Target, D-aminoacyl-tRNA deacylase from bacteria: MRAIIQRVSGASLVTGEQSPCAIGRGIVALVGIEKGDSAASVKRMAERLTGYRIFPDSQGRMNLSLSDINGEILLVPNFTVAADTKKGTRAGFSTAAEPVEGKRLFLALAERLSKYPLRLKTGLFGADMQITLSNDGPVTFILES

Starting binder, a 64-residue minibinder: GEEFERLRENVLRLKEALKAVFGPDEPRFEIEETENEVILRVIAKDPDGEERIVMTIIIRNPDS

Computed backbone of the complex, before any changes:
Amino acid sequence: MRAIIQRVSGASLVTGEQSPCAIGRGIVALVGIEKGDSAASVKRMAERLTGYRIFPDSQGRMNLSLSDINGEILLVPNFTVAADTKKGTRAGFSTAAEPVEGKRLFLALAERLSKYPLRLKTGLFGADMQITLSNDGPVTFILES
Amino acid sequence: GEEFERLRENVLRLKEALKAVFGPDEPRFEIEETENEVILRVIAKDPDGEERIVMTIIIRNPDS
């Protein structure tokens, strides 16, 4: 499982299907669910999302995690579509999980993150999404689990 | 200015990260700059081969 994390001072998400949602200071996490991901991948990713040190301390060093600042997280699902079956399947594989499994594990990650003492908002799996970021970068990383 | 250049740098980092994470079938990207924002559009093909904007990321600096 991989997630792109973007440090933000705020973010909002709009779809055509759900009410807009927003976060303050924290991260936007764009999650890619992969074949072979499991409950262990979900557990590890939740630990990395909350514990990766990307926020400045009083000395300006990136020594603080999302948990340390009581930050907020906007969890955004993968935009992967079944259309890759013509390319990936004919070449023998695609790295992305099947849509049903991808949705299940995305929701499992959201459920696990909801147990942390931090504000969680989620995007909508399978929807086209518009995300507005209030910049606190350039701080962008790829986390793996 | 320097603040706007930081927005450009962040958008380019996001674009490269999206390519790395989501992309043996590389989505196409369009970048638009307005006065106060940089807009990254992620474009993928439907099963019919038609292109569709699947994600739009708008980056602006905090109000100050």

The binder's third strand pairs, backbone to backbone, with target residues Met129 through Asn135. Its first helix runs from target Asn135 and Pro138 across Gln6, Ile4, Ile142 and Arg2, and both elements touch target Phe79. All structures and binding effects here come from computation, with nothing measured. Each design puts three swaps on the template, the best binder so far.

The model says Arg13Leu, Leu14Ala and Asp25Glu greatly weaken the interface. Binder position 13 gives up its hydrogen bond to the backbone of target Pro138, and Ala14 loses target Gln6, only grazing Ile4. Position 25 has no steady contact either way, so the first two swaps are the likelier causes.

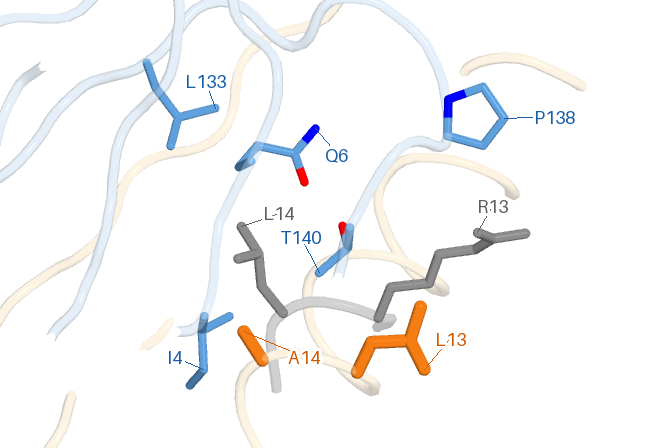
Arg13Leu and Leu14Ala near target Gln6, Pro138 and Thr140, with old side chains gray, new ones orange and target residues blue. Only one of the repeated predictions is pictured each time, with dashes for its possible hydrogen bonds; the text goes by what most predictions agree on, which may be fewer bonds.

There is reason to expect that Leu7Asn, Arg13Leu and Ile58Leu make binding weaker. Binder Asn7 hydrogen-bonds to target Asn135, and Leu58 keeps the strand contacts of isoleucine. But Leu13 again cannot bond to target Pro138, and binder Arg60 loses its backbone pairing with Asn135, which may outweigh the gain.

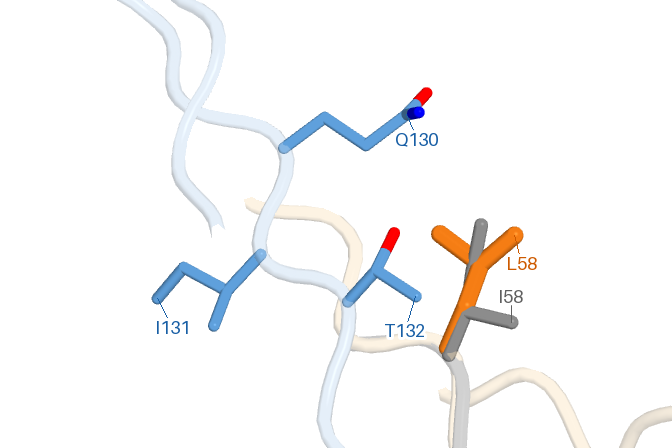
Ile58Leu beside target Gln130, Ile131 and Thr132.

Here Arg6Lys, Asn10Thr and Met55Leu raise predicted binding. Binder position 10 trades hydrogen bonds with target Gln6 and Thr140 for a bond and packing with Asn135. Leu55 adds target Met129 to its nonpolar neighbors Phe79 and Ile131, while Lys6 stays peripheral. Either new contact could help. This design becomes the template.

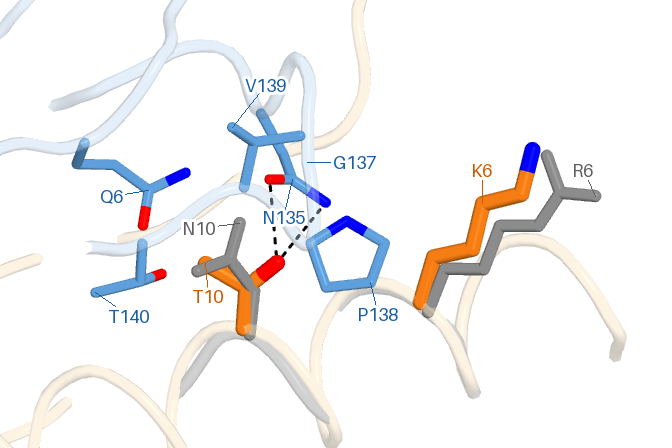
Asn10Thr and Arg6Lys near target Gln6, Asn135 and Pro138.

The model says Arg13Gln, Val54Pro and Pro62Lys leave the interface about as strong. Binder Gln13 gains a hydrogen bond to target Thr140 but leaves Pro138. Pro54 still touches target Phe79 and pairs with Met129, presumably through its carbonyl, since proline has no amide hydrogen. Lys62 hardly reaches the target. The template stays.

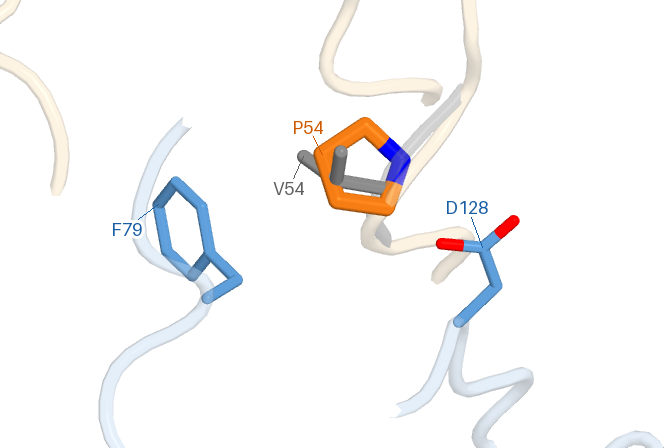
Val54Pro beside target Phe79 and Asp128.

Expect Leu18Ser, Ile57Lys and Arg60Gln to make binding much weaker. The model cannot place this binder reliably, so its new contacts are unknown. In the template, Leu18 meets target Ile4 and Phe79, and Ile57 meets Leu133. A small hydroxyl and a charge are probably poor substitutes against these greasy side chains.

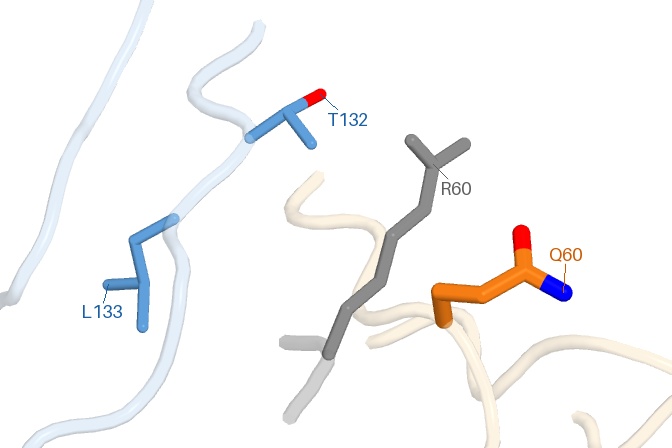
Arg60Gln by target Thr132 and Leu133, with the variant laid onto the template's pose.

Here Lys6Phe, Leu7Phe and Ile58Val lower predicted binding. Both rings merely brush target Asn135, which Leu7 packs against in the template, and binder Arg60 loses its backbone bond to that residue. Val58 preserves the old contacts, so the trouble seems to lie around Asn135.

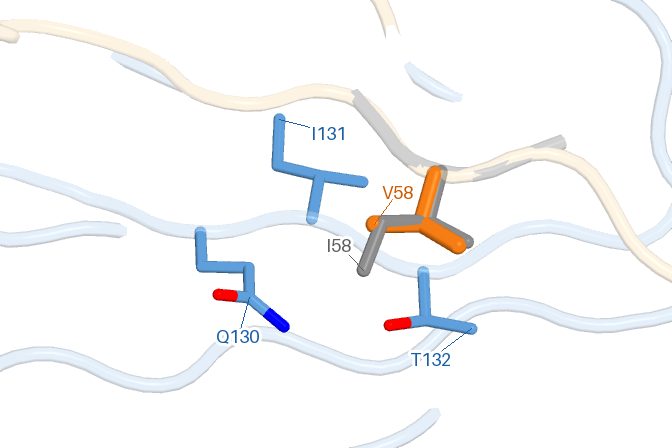
Ile58Val beside target Gln130, Ile131 and Thr132.

The model says Leu7Trp, Ile57Asp and Ile59Tyr sharply weaken the interface, and it finds no dependable arrangement for the complex. The three original aliphatic side chains cover target Leu133 and Asn135. Two large rings may crowd that patch, and aspartate would be costly to bury against leucine.

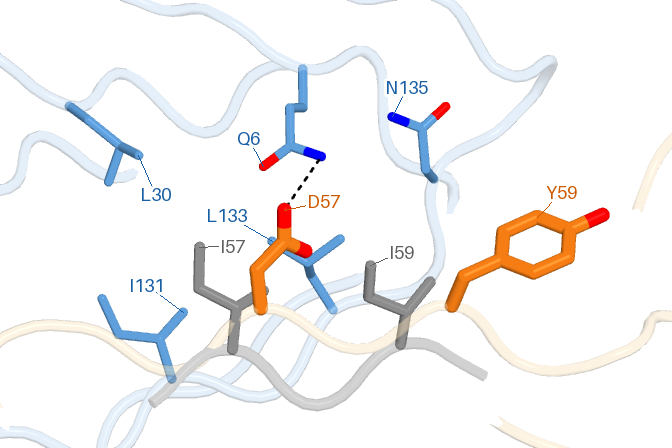
Ile57Asp and Ile59Tyr near target Ile131, Leu133 and Asn135.

There is reason to expect that Arg13Gln, Val54Pro and Arg60Glu make binding neither stronger nor weaker. Binder Gln13 hydrogen-bonds to both the side chain and backbone of target Thr140, and Pro54 holds its contacts. Despite reversed charge, Glu60 still touches target Thr132 and pairs with Leu133 and Asn135, suggesting that its backbone matters most. The template is unchanged.

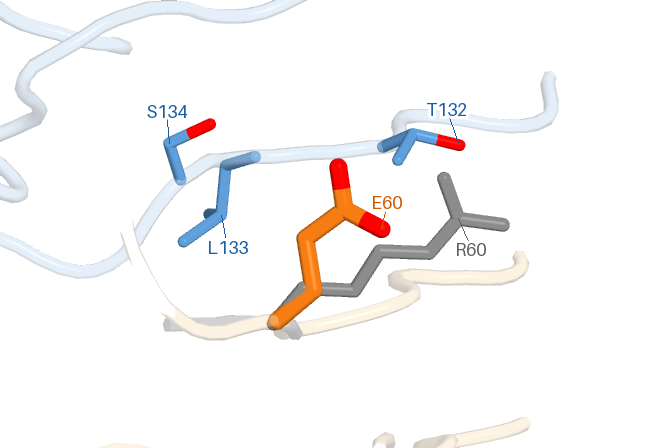
Arg60Glu beside target Thr132, Leu133 and Ser134.

Here Thr10Ser, Leu18Tyr and Leu55Tyr reduce predicted binding. Binder Ser10 keeps the bond to target Asn135 without the packing. The tyrosines find hydrogen bonds, Tyr18 to target Asn78 and Tyr55 to the backbone of Pro77 and Phe79. Yet binder residues 18, 22, 42 and 55 all stop packing against Phe79, apparently a poor trade.

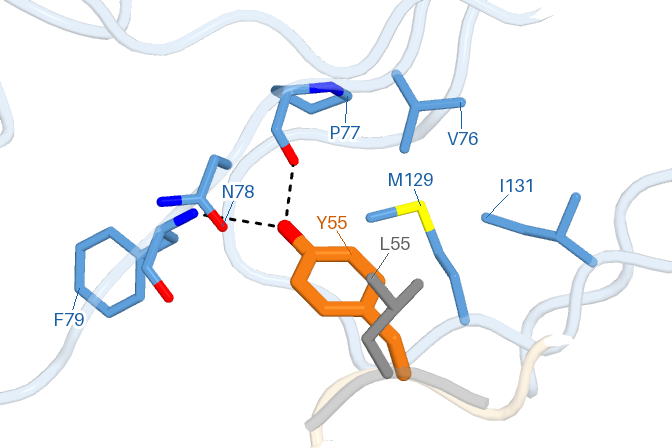
Leu55Tyr among target Pro77, Asn78, Phe79 and Met129.

The model says Leu7Thr, Ala17Leu and Pro47His weaken the interface. Binder Thr7 only skims target Asn135, and position 47 remains marginal. Leu17 keeps target Ile4 but loses Ile142, while binder Ala20 and Val21 lose their backbone bonds to Arg2. The larger side chain may prop the helix away.

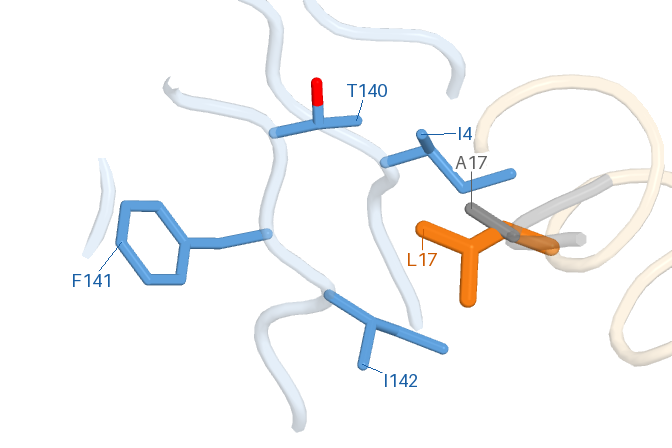
Ala17Leu near target Ile4, Thr140 and Ile142.

Leu7Phe, Asp25Ile and Ile53Met are expected to make binding weaker. Binder Phe7 again makes scant contact with target Asn135. Asp25, which in this template hydrogen-bonds to target Thr80, gives way to isoleucine resting on Phe79, and position 53 stays at the fringe. Either loss could be responsible.

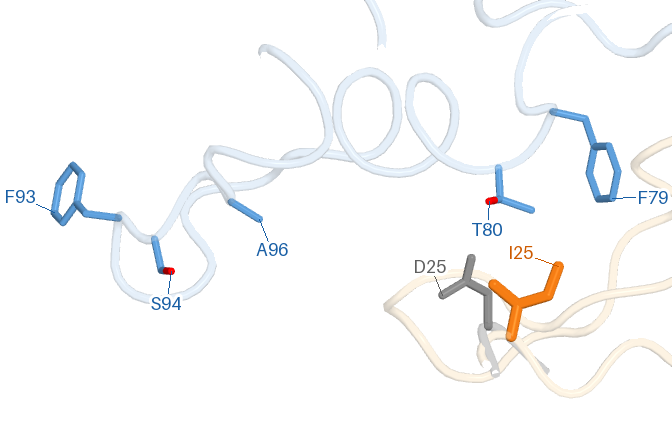
Asp25Ile beside target Phe79 and Thr80.

Here Leu14Phe, Phe22Ile and Leu55Phe lower predicted binding steeply. Binder Phe14 moves from target Thr140 to Ile4, Gln6 and Leu30, and Phe55 also reaches Leu30. But Ile22 retains only target Phe79, abandoning Ile4, Val31, Gly32 and Asn78. New rings elsewhere do not seem to replace the one at 22.

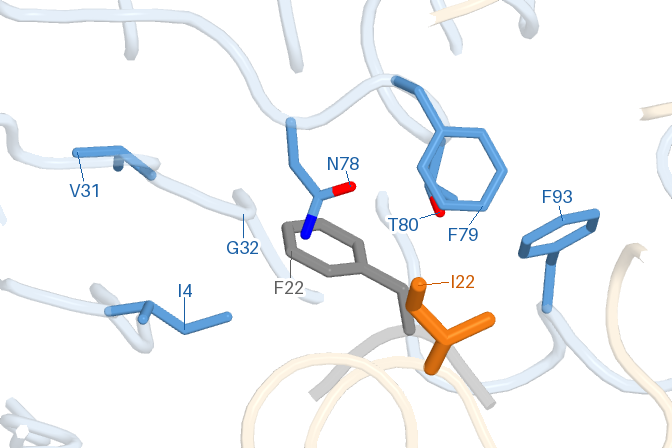
Phe22Ile among target Ile4, Val31, Gly32, Asn78 and Phe79.

The model says Ala17Leu, Leu18Tyr and Thr56Tyr loosen the interface. Binder Leu17 touches more of the target this time, adding Thr140 and Phe141, and Tyr56 keeps the strand pairing. Tyr18 again turns to target Asn78, and binder residues 18, 22 and 42 again lose Phe79. The repetition points toward Tyr18, without isolating it.

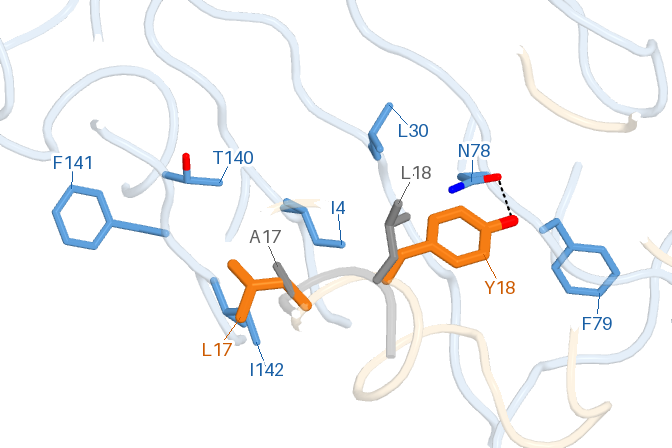
Ala17Leu and Leu18Tyr near target Ile4, Asn78, Phe79 and Ile142.

There is reason to expect weaker binding from Val21Phe, Leu55Val and Ile58Tyr. Binder Phe21 gains target Ala3 but loses Ile142, and neighboring Phe22 slips off Ile4, Val31 and Gly32. Val55 looks too short, losing target Phe79 and scarcely reaching Met129 and Ile131. Tyr58 drops target Gln130.

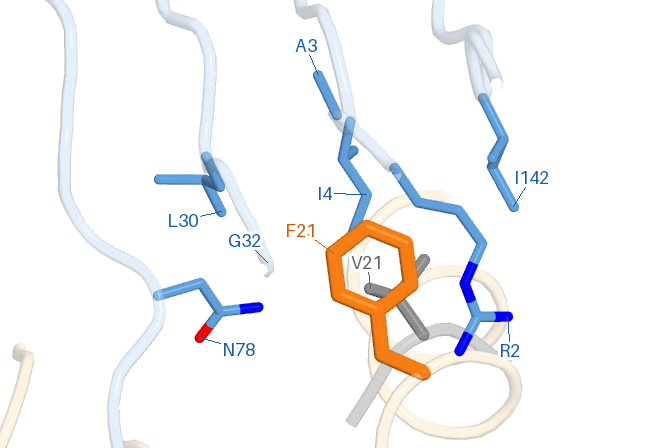
Val21Phe near target Arg2, Ala3, Ile4 and Ile142.

Here Thr10Tyr, Val54Thr and Ile58Ser lower predicted binding. Binder Tyr10 lies against target Asn135 and Pro138 without threonine's hydrogen bond. Thr54 exchanges packing on target Phe79 for a bond to its backbone, and Ser58 loses Gln130. The backbone pairing at 54 and 58 survives, so side-chain losses are the likely cost.

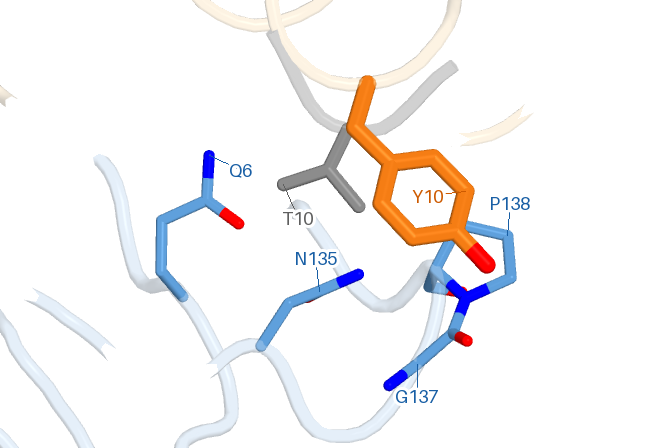
Thr10Tyr near target Asn135, Gly137 and Pro138.

The model says Arg13Gln, Ile59Val and Ser64Gln strengthen the interface. Binder Gln13 keeps arginine's packing on target Pro138 and Thr140 and adds bonds to the side chain and backbone of Thr140. Val59 still covers target Leu133 and Asn135, and position 64 has no lasting contact. Binder Leu14 regains target Gln6, while Ile57 leaves Leu133. Gln13 plausibly helps, though both earlier designs carrying it come out level. This design becomes the template.

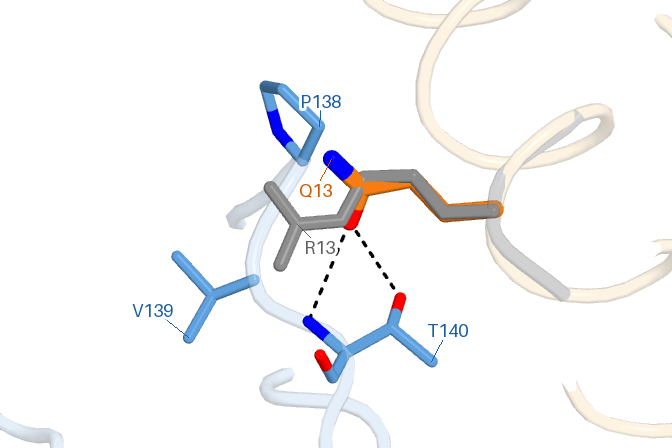
Arg13Gln beside target Pro138, Val139 and Thr140.

Leu7Met, Ala20Glu and Val54Pro are expected to keep binding about the same. Flexible Met7 packs against target Asn135 as leucine does. Binder Glu20 touches target Ile142 but loses the backbone bond to Arg2, and Pro54 again preserves its contacts. These swaps are not carried forward.

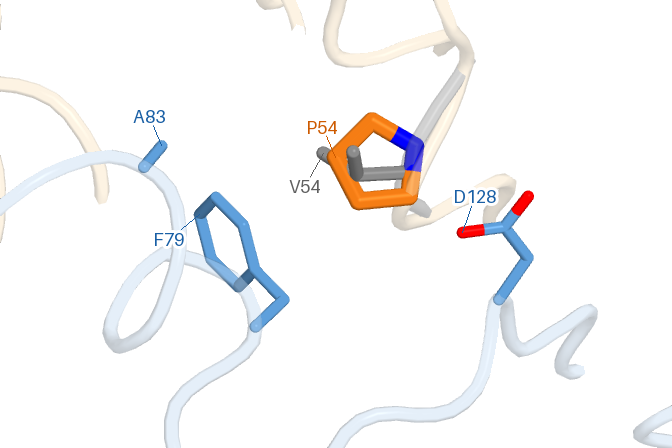
Val54Pro near target Phe79, Ala83 and Asp128.

The best design carries Arg6Lys, Asn10Thr, Arg13Gln, Met55Leu, Ile59Val and Ser64Gln. It is predicted to bind better than the start, with a confidently modelled interface.

Final binder: GEEFEKLRETVLQLKEALKAVFGPDEPRFEIEETENEVILRVIAKDPDGEERIVLTIIVRNPDQ

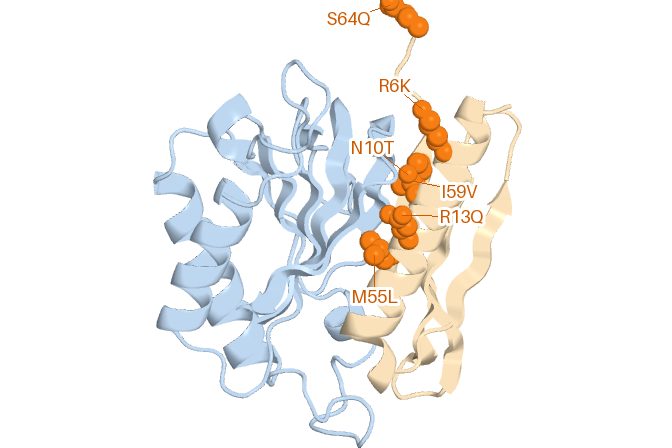
The final complex, with the target pale blue, the binder pale orange and side chains that differ from the start as orange spheres.

For this target, the predictions favor a binder strand paired through positions 54, 56, 58 and 60 with target Met129 through Asn135, next to a closely fitted nonpolar helix face. Around target Ile4, Phe79 and Ile142, they favor small Ala17, medium-sized Leu18, Val21 and Leu55, and aromatic Phe22. Elsewhere they favor Leu14, leucine or methionine at 7, and branched aliphatic residues at 57, 58 and 59. Polar groups suit the edge, with Thr10 bonding to target Asn135 and Gln13 to Thr140. Proline at 54 and glutamate at 60 appear tolerated.

Since swaps always come in groups, the cautions are inferences. The predictions argue against rings at binder positions 7, 18 and 55, extra bulk at 17, leucine at 13, charge at 57, a smaller residue at 22, and hydrogen bonds bought at the cost of packing on target Phe79.